User: What surface does this minibinder cover on its target, an ArsR-family DNA-binding transcriptional regulator from Clostridiaceae?

Target: MNIDTIYEKKILCEFVYSPLKEMLCALHVLYKSDHHLHRKTWIDTVNEHMSQELKKEIIEVGEFTEGYIVPLDFMIAFAECNNLSVLSSIEFLEDVPLYKITKIIKTYDINRKITEAQYSRLINLLKSFYINVFSHELKYIEPMMVRVLKKKSSYAKEKGIMALIDSIHERIKIEDEEIVFYKYREFRMKWADIKKITINISTFISPHLLLGYNKNSLDLTVLLELQHYEKEAPKDLEKVLKALGDGTRLRILKEISKKGKTTQELSTILNVSEAAVSKALKLLYQAKIVDKKRSGNYLIYTLNKLQIDYLPYKIYEYLMR

Starting binder: MKKVPVLANSKDGKAEFIDAEVYHDENSGYAYYIDENGKKIKLFYEYDESGKEVYVASPKDRK

Predicted structure:
């Protein structure tokens, strides 16, 4: 799904939500789980519930796909998938002739190969993994991923595409004529050669610098690290639920959901004393459900929509682990 | 323990391999090595041109 598009200095920058890419990142994490501790709760849960047959297939396919990096690399050649569901994207890829896949993956490394049997195994694994595992996670992470991408596009509109790219990973450096990526070695791309940049997002792939490229395009991944919660002490979750568990506080949140308001505005709308509104806003602020911003001499309260989007995930993580 | 190649310290814009003992932080899971001044230097996991796994320091922390 294309979230936003910016055209700046002859470069087309697209902000893309790609759930198929996120699923490939999830498979990479299951293949290389020791290096992704920010997702350990999910990894442990999934490994406890997956069949042994699916676990084995994830490892074996991981071995001939360079830990799922090979399909990540050829996905950037198929922009059609950016506007498709996960299952429709897999069906699209299934119909791509193998010689086209082979040509694309050899652009990145001449020694890369994938046989017809291996490609069929990859496609079948993607279907099975989506249906039995990933579809359940995706519905909880999707709202957060989309909201963060929208925030990144707004940042790029305000500060420019260069500022956005500089903020994506500490191993990226912006120079006058080039972008420098500090991977195994210094990888450089000239600004003059770049016509298209695709910005996507992953909750799984941190801390990796995930870089996709071809002749004149660049694919970069925003890292969204989800907060780890302790099994036995859900203090942050309890505080949020308690703060939401009040009729007046819910009415306040409804009033500020579209536009921020002052304590006095809320007092008038709700016909409740300013002292009661102030006390309610304090509880909501301490639970991080609202933010406050100074506008001249007034304090404007706004809904923290990311915290609201994250709440189903917090409940899911606690109950399921 | 055993020292392994770590891509660190950029001389005149070039990274260099050094031999370092690699540790893992129990809380974050990030790898690190300790430099000659006792400072922990964060490492990232990468693949070289042969597909072999290597450790790479951030450009900010390469010394």
């Amino acid at each position: 799904m294309n979230i936003d598009t910016i055209y700046e200095k002859k470069i087309l920058c697209e902000f893309v939500y790609s759930p198929l890419k996120e699923m490939l990142c999830a498979l990479h994490v299951l293949y290389k789980s020791d290096h992704h501790l920010h997702r350990k709760t999910w990894i442990d849960t999934v490994n406890e519930h997956m069949s042994q047959e699916l676990k084995k297939e994830i490892i074996e396919v991981g071995e001939f796909t360079e830990g799922y990096i090979v399909p990540l690399d050829f996905m950037i050649a198929f922009a059609e998938c950016n506007n498709l569901s996960v299952l429709s994207s897999i069906e699209f890829l299934e119909d791509v002739p193998l010689y086209k896949i082979t040509k694309i993956i050899k652009t990145y490394d001449i020694n890369r190969k994938i046989t017809e049997a291996q490609y069929s195994r990859l496609i079948n694994l993607l279907k099975s993994f989506y249906i039995n595992v990933f579809s359940h996670e995706l519905k909880y992470i999707e709202p957060m991923m989309v909201r963060v991408l929208k925030k990144k596009s707004s940042y790029a509109k305000e500060k420019g595409i260069m500022a956005l790219i500089d903020s994506i990973h500490e191993r990226i450096k912006i120079e006058d004529e080039e972008i420098v990526f500090y991977k195994y070695r210094e990888f450089r791309m000239k600004w003059a050669d770049i016509k298209k940049i695709t910005i996507n997002i992953s909750t799984f792939i941190s801390p990796h610098l995930l870089l996709g490229y071809n002749k004149n395009s660049l694919d970069l991944t925003v890292l969204l690290e989800l907060q780890h919660y302790e099994k036995e002490a859900p203090k942050d979750l309890e505080k949020v639920l308690k703060a939401l568990g009040d009729g007046t506080r819910l009415r306040i949140l409804k009033e500020i959901s579209k536009k921020g308001k002052t304590t006095q505005e809320l007092s008038t709308i709700l016909n409740v004393s300013e002292a009661a509104v102030s006390k309610a806003l304090k509880l909501l602020y301490q639970a991080k459900i609202v933010d406050k911003k100074r506008s001249g001499n007034y304090l404007i309260y706004t809904l923290n929509k990311l915290q609201i989007d994250y709440l189903p995930y917090k409940i899911y993580e606690y109950l399921m682990r | 323990m055993k020292k392994v190649p770590v891509l660190a310290n950029s001389k005149d814009g070039k990274a260099e391999f050094i031999d370092a003992e690699v540790y893992h932080d129990e809380n974050s899971g990030y790898a690190y090595y300790i430099d000659e001044n006792g400072k922990k230097i964060k490492l990232f996991y990468e693949y070289d041109e042969s597909g072999k796994e290597v450790y790479v320091a951030s450009p900010k922390d390469r010394k």

Expert: It covers mostly loops, where charged and ring-shaped side chains mingle: target H169 to R171, Y182 to R185, and P207 and H208, along with K32 and the helical H35. All structures and binding effects here are computed, and only experiments could confirm them.

User: With that binder as the template, does F44Y reduce predicted affinity?

Expert: No, it stays about the same. Either ring, on the binder's sixth strand, rests against target H169, E170, R171 and P207. Tyrosine adds a hydrogen bond to E170, but binder K42 loses its salt bridge there, perhaps an even trade. The template stays.

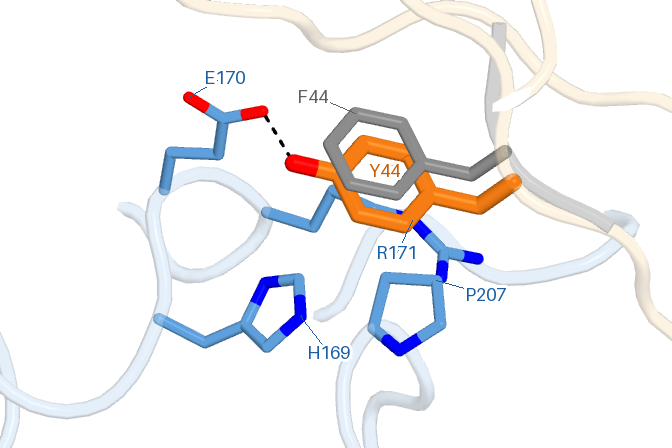
F44Y beside target H169, E170, R171 and P207, with the old side chain gray, the new one orange and the target blue. The close-ups each come from a single predicted structure, whose polar contacts are dashed; a bond that most other predictions lack is treated as absent in the text.

User: Tell me whether E46S/D48E/V56L gains or loses affinity.

Expert: It is predicted to lose affinity and is dropped. In the template, E46 forms salt bridges with target R171 and K183, D48 meets Y184, and V56 meets K183. Removing the acid at 46 may be costly, but the mutant has no reliable pose to inspect.

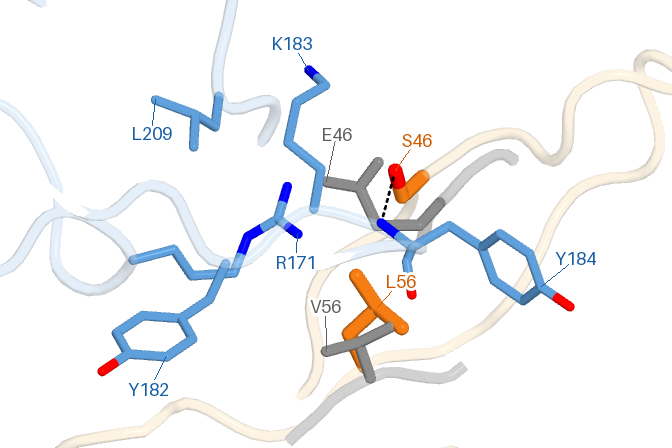
E46S and V56L near target R171, K183 and Y184.

User: Where does F44W land relative to the template?

Expert: Far above it in the predictions, so it becomes the template. Tryptophan keeps phenylalanine's contacts and hydrogen-bonds to target E170, again at the expense of binder K42's salt bridge. Tyrosine does that too, so the gain may come from how the strand settles: binder Y45 now meets target P207 and bonds through its backbone to H208, while binder E46 bonds to the backbone of target L209.

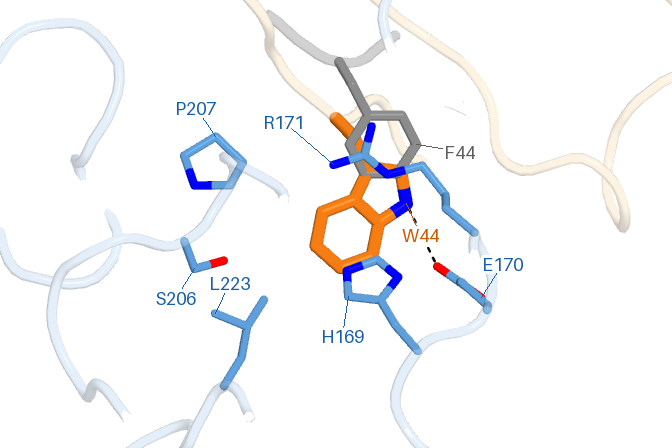
F44W among target H169, E170, R171 and P207.

User: Would G13E/E46A/S58P bind better or worse?

Expert: Worse, as modelled, and it is discarded. Alanine cannot keep E46's salt bridges to target R171 and K183, proline gives up S58's contact with E170, and the new loop glutamate only grazes R185. The binder shifts, pulling its W44 off target H169 and P207. Lost charge pairing is a plausible cause, though not an isolated one.

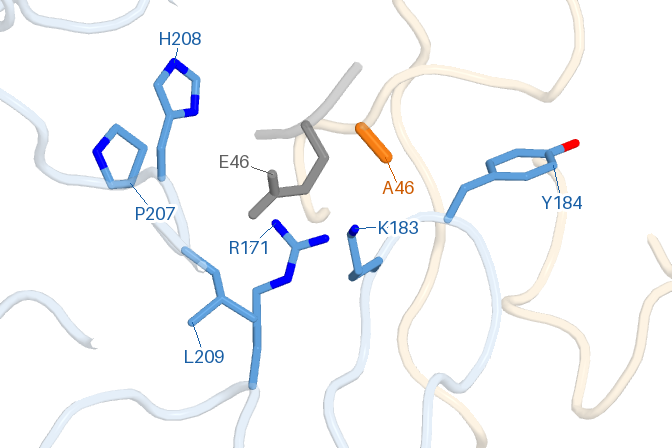
E46A near target R171, K183 and Y184.

User: Does G29S reduce affinity?

Expert: Yes, the prediction falls, so glycine stays. On the fourth strand, G29 just brushes target L37 and H38. Serine hydrogen-bonds to H38 and the nearby target backbone, and binder K42 regains its salt bridge. But the binder's H24, W44 and Y45 lose interactions with target L37, E170 and P207, respectively. Even a small side chain may disturb the fit here.

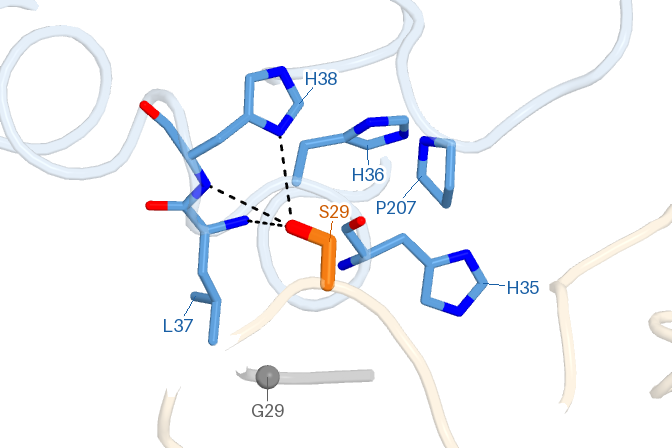
G29S by target H35, L37 and H38, with the old binder laid onto the new pose.

User: Tell me whether A15L/G29S gains or loses affinity.

Expert: It suffers a large predicted loss and is set aside. A15, on the second strand, has no lasting target contact, while G29 lies close to target L37 and H38. The mutant's placement is too uncertain to show what leucine adds to the known cost of serine.

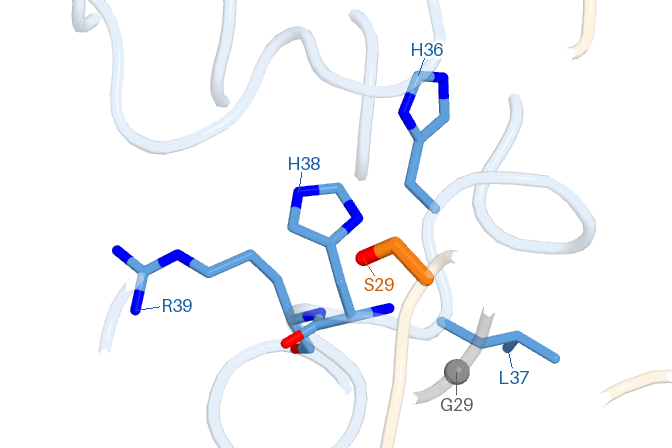
G29S near target L37 and H38, with the mutant laid onto the template's pose.

User: Where does E46D/A57I land?

Expert: Above the template in predicted affinity, and it takes over. The shorter aspartate keeps the salt bridges to target R171 and K183, and bonds to the backbone of Y184 instead of L209. Binder S10 and Y30 gain hydrogen bonds to target E186 and E225. Loop position 57 makes no sustained contact before or after, but an indirect contribution cannot be excluded.

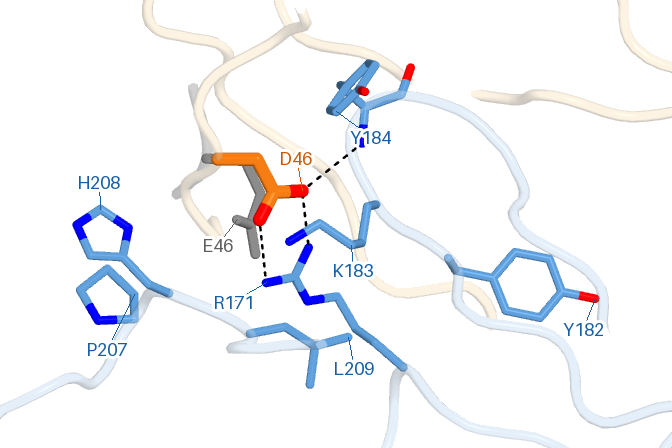
E46D beside target R171, K183 and Y184.

User: Would E49W bind better or worse?

Expert: Far worse, by prediction, so glutamate is retained. From a binder loop, E49 lies against target Y184, hydrogen-bonds to it and forms a salt bridge with R185. Tryptophan is bulky and uncharged, which probably suits this spot poorly, although the mutant yields no dependable pose.

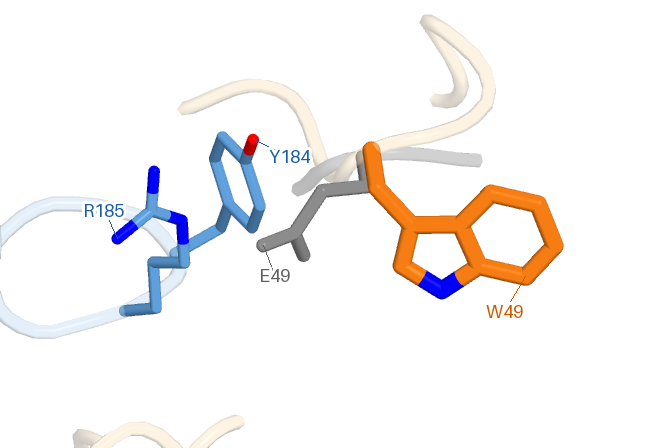
E49W near target Y184 and R185.

User: Does L7V/Y30I/Y45W reduce affinity?

Expert: Yes, predicted affinity drops sharply, and the template stands. Valine keeps L7's contact with target Y184. Tryptophan stays against H35, P207 and H208 but lacks Y45's hydrogen bonds. Isoleucine, having no hydroxyl, loses Y30's bonds to target S206 and E225 and falls out of contact. That makes Y30I a suspect, though the mutations come together.

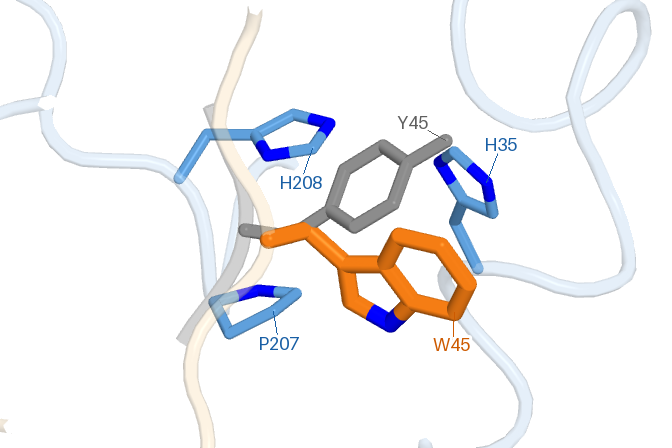
Y45W against target H35, P207 and H208.

User: Tell me whether N27D/G29S gains or loses affinity.

Expert: It loses heavily in the predictions and is rejected. Loop residue N27 hydrogen-bonds to target K231, yet aspartate hardly reaches that lysine despite its complementary charge. Serine presses on target H38, which glycine only skims, and binder H24 again leaves target L37, consistent with serine upsetting the local fit.

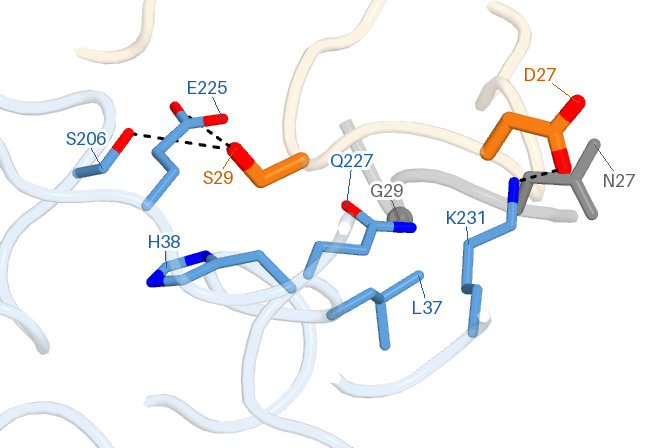
N27D and G29S near target L37, H38 and K231.

User: Where does S10I/F17Y/W44F land?

Expert: Above the template, as computed, and it is carried forward. On the first strand, isoleucine trades serine's hydrogen bond to target E186 for contact with R185, whose long side chain offers some nonpolar surface. Position 17 stays out of steady contact. Phenylalanine keeps the main contacts at 44 but gives up target L223 and the bond to E170. Binder R62 gains contact with target Y182 and a salt bridge to E186. No single mutation can be credited, but tryptophan appears dispensable in this combination.

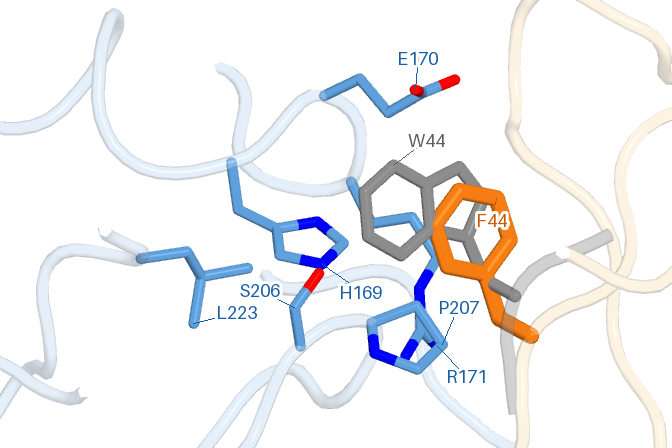
W44F among target H169, E170, R171, P207 and L223.

User: Would E49I bind better or worse?

Expert: The prediction is far worse, so the template is unchanged. Isoleucine loses the hydrogen bond to target Y184 and the salt bridge to R185, keeping only a glancing touch on Y184. Binder V54 and V56 also lose contacts. Together with E49W, this suggests that a hydrophobic side chain cannot replace the acid.

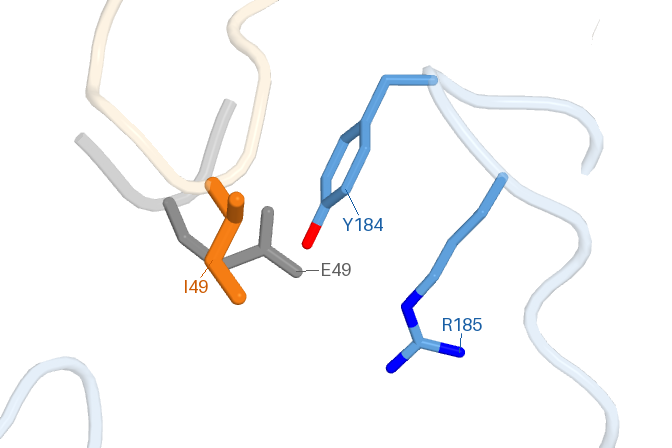
E49I near target Y184 and R185.

User: Does I10A/R62H reduce affinity?

Expert: Yes, the modelled drop is large, and neither mutation is kept. Alanine still meets target R185 and histidine still meets Y182, but the shorter, mostly neutral histidine loses R62's salt bridge to E186. Binder D46 also lets go of target Y184. Either mutation could be responsible.

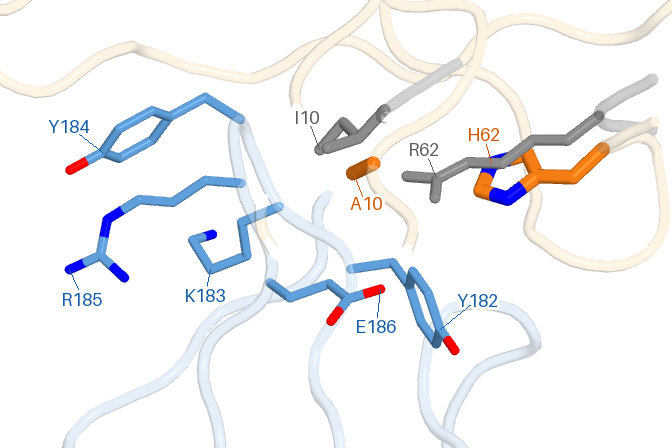
I10A and R62H near target Y182, R185 and E186.

User: Tell me whether Y45W alone gains or loses affinity.

Expert: Neither: predicted affinity is about level, and tyrosine stays. Both rings lie against target H35, P207 and H208. Tryptophan gains a hydrogen bond to H35, while the backbone bond to H208 disappears. This tolerance hints that L7V/Y30I/Y45W suffers from its other mutations, though the templates differ.

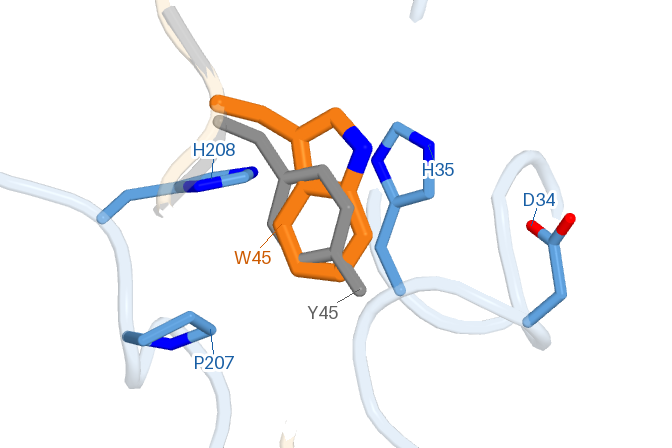
Y45W beside target H35, P207 and H208.

User: Which design is best overall?

Expert: The one carrying S10I/F17Y/E46D/A57I, with position 44 back at phenylalanine. Its predicted binding is far better than the starting binder's, and its interface is modelled with confidence.

Final binder: MKKVPVLANIKDGKAEYIDAEVYHDENSGYAYYIDENGKKIKLFYDYDESGKEVYVISPKDRK

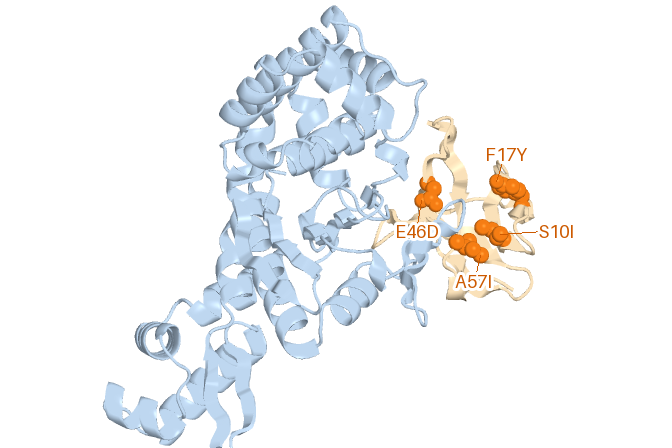
The final complex, with the target pale blue, the binder pale orange and side chains that differ from the start as orange spheres.

User: What does this target want from a binder?

Expert: The predictions favor an interface built on the sixth strand and the loop after it. They favor aromatic rings at binder 44, against target H169 to R171 and P207, and at 45, against H35, P207 and H208. They also favor acids at 46, facing target R171 and K183, and at 49, facing Y184 and R185.

With less certainty, since these positions change only alongside others, they favor a tyrosine at binder 30 bonding to target S206 and E225, an isoleucine at 10 against R185, and an arginine at 62 pairing with E186.

They argue against hydrophobic replacements at 49, serine in place of glycine at 29, and combinations that remove the charge at 46. An extra hydrogen bond brings no predicted benefit in itself when neighbouring contacts give way.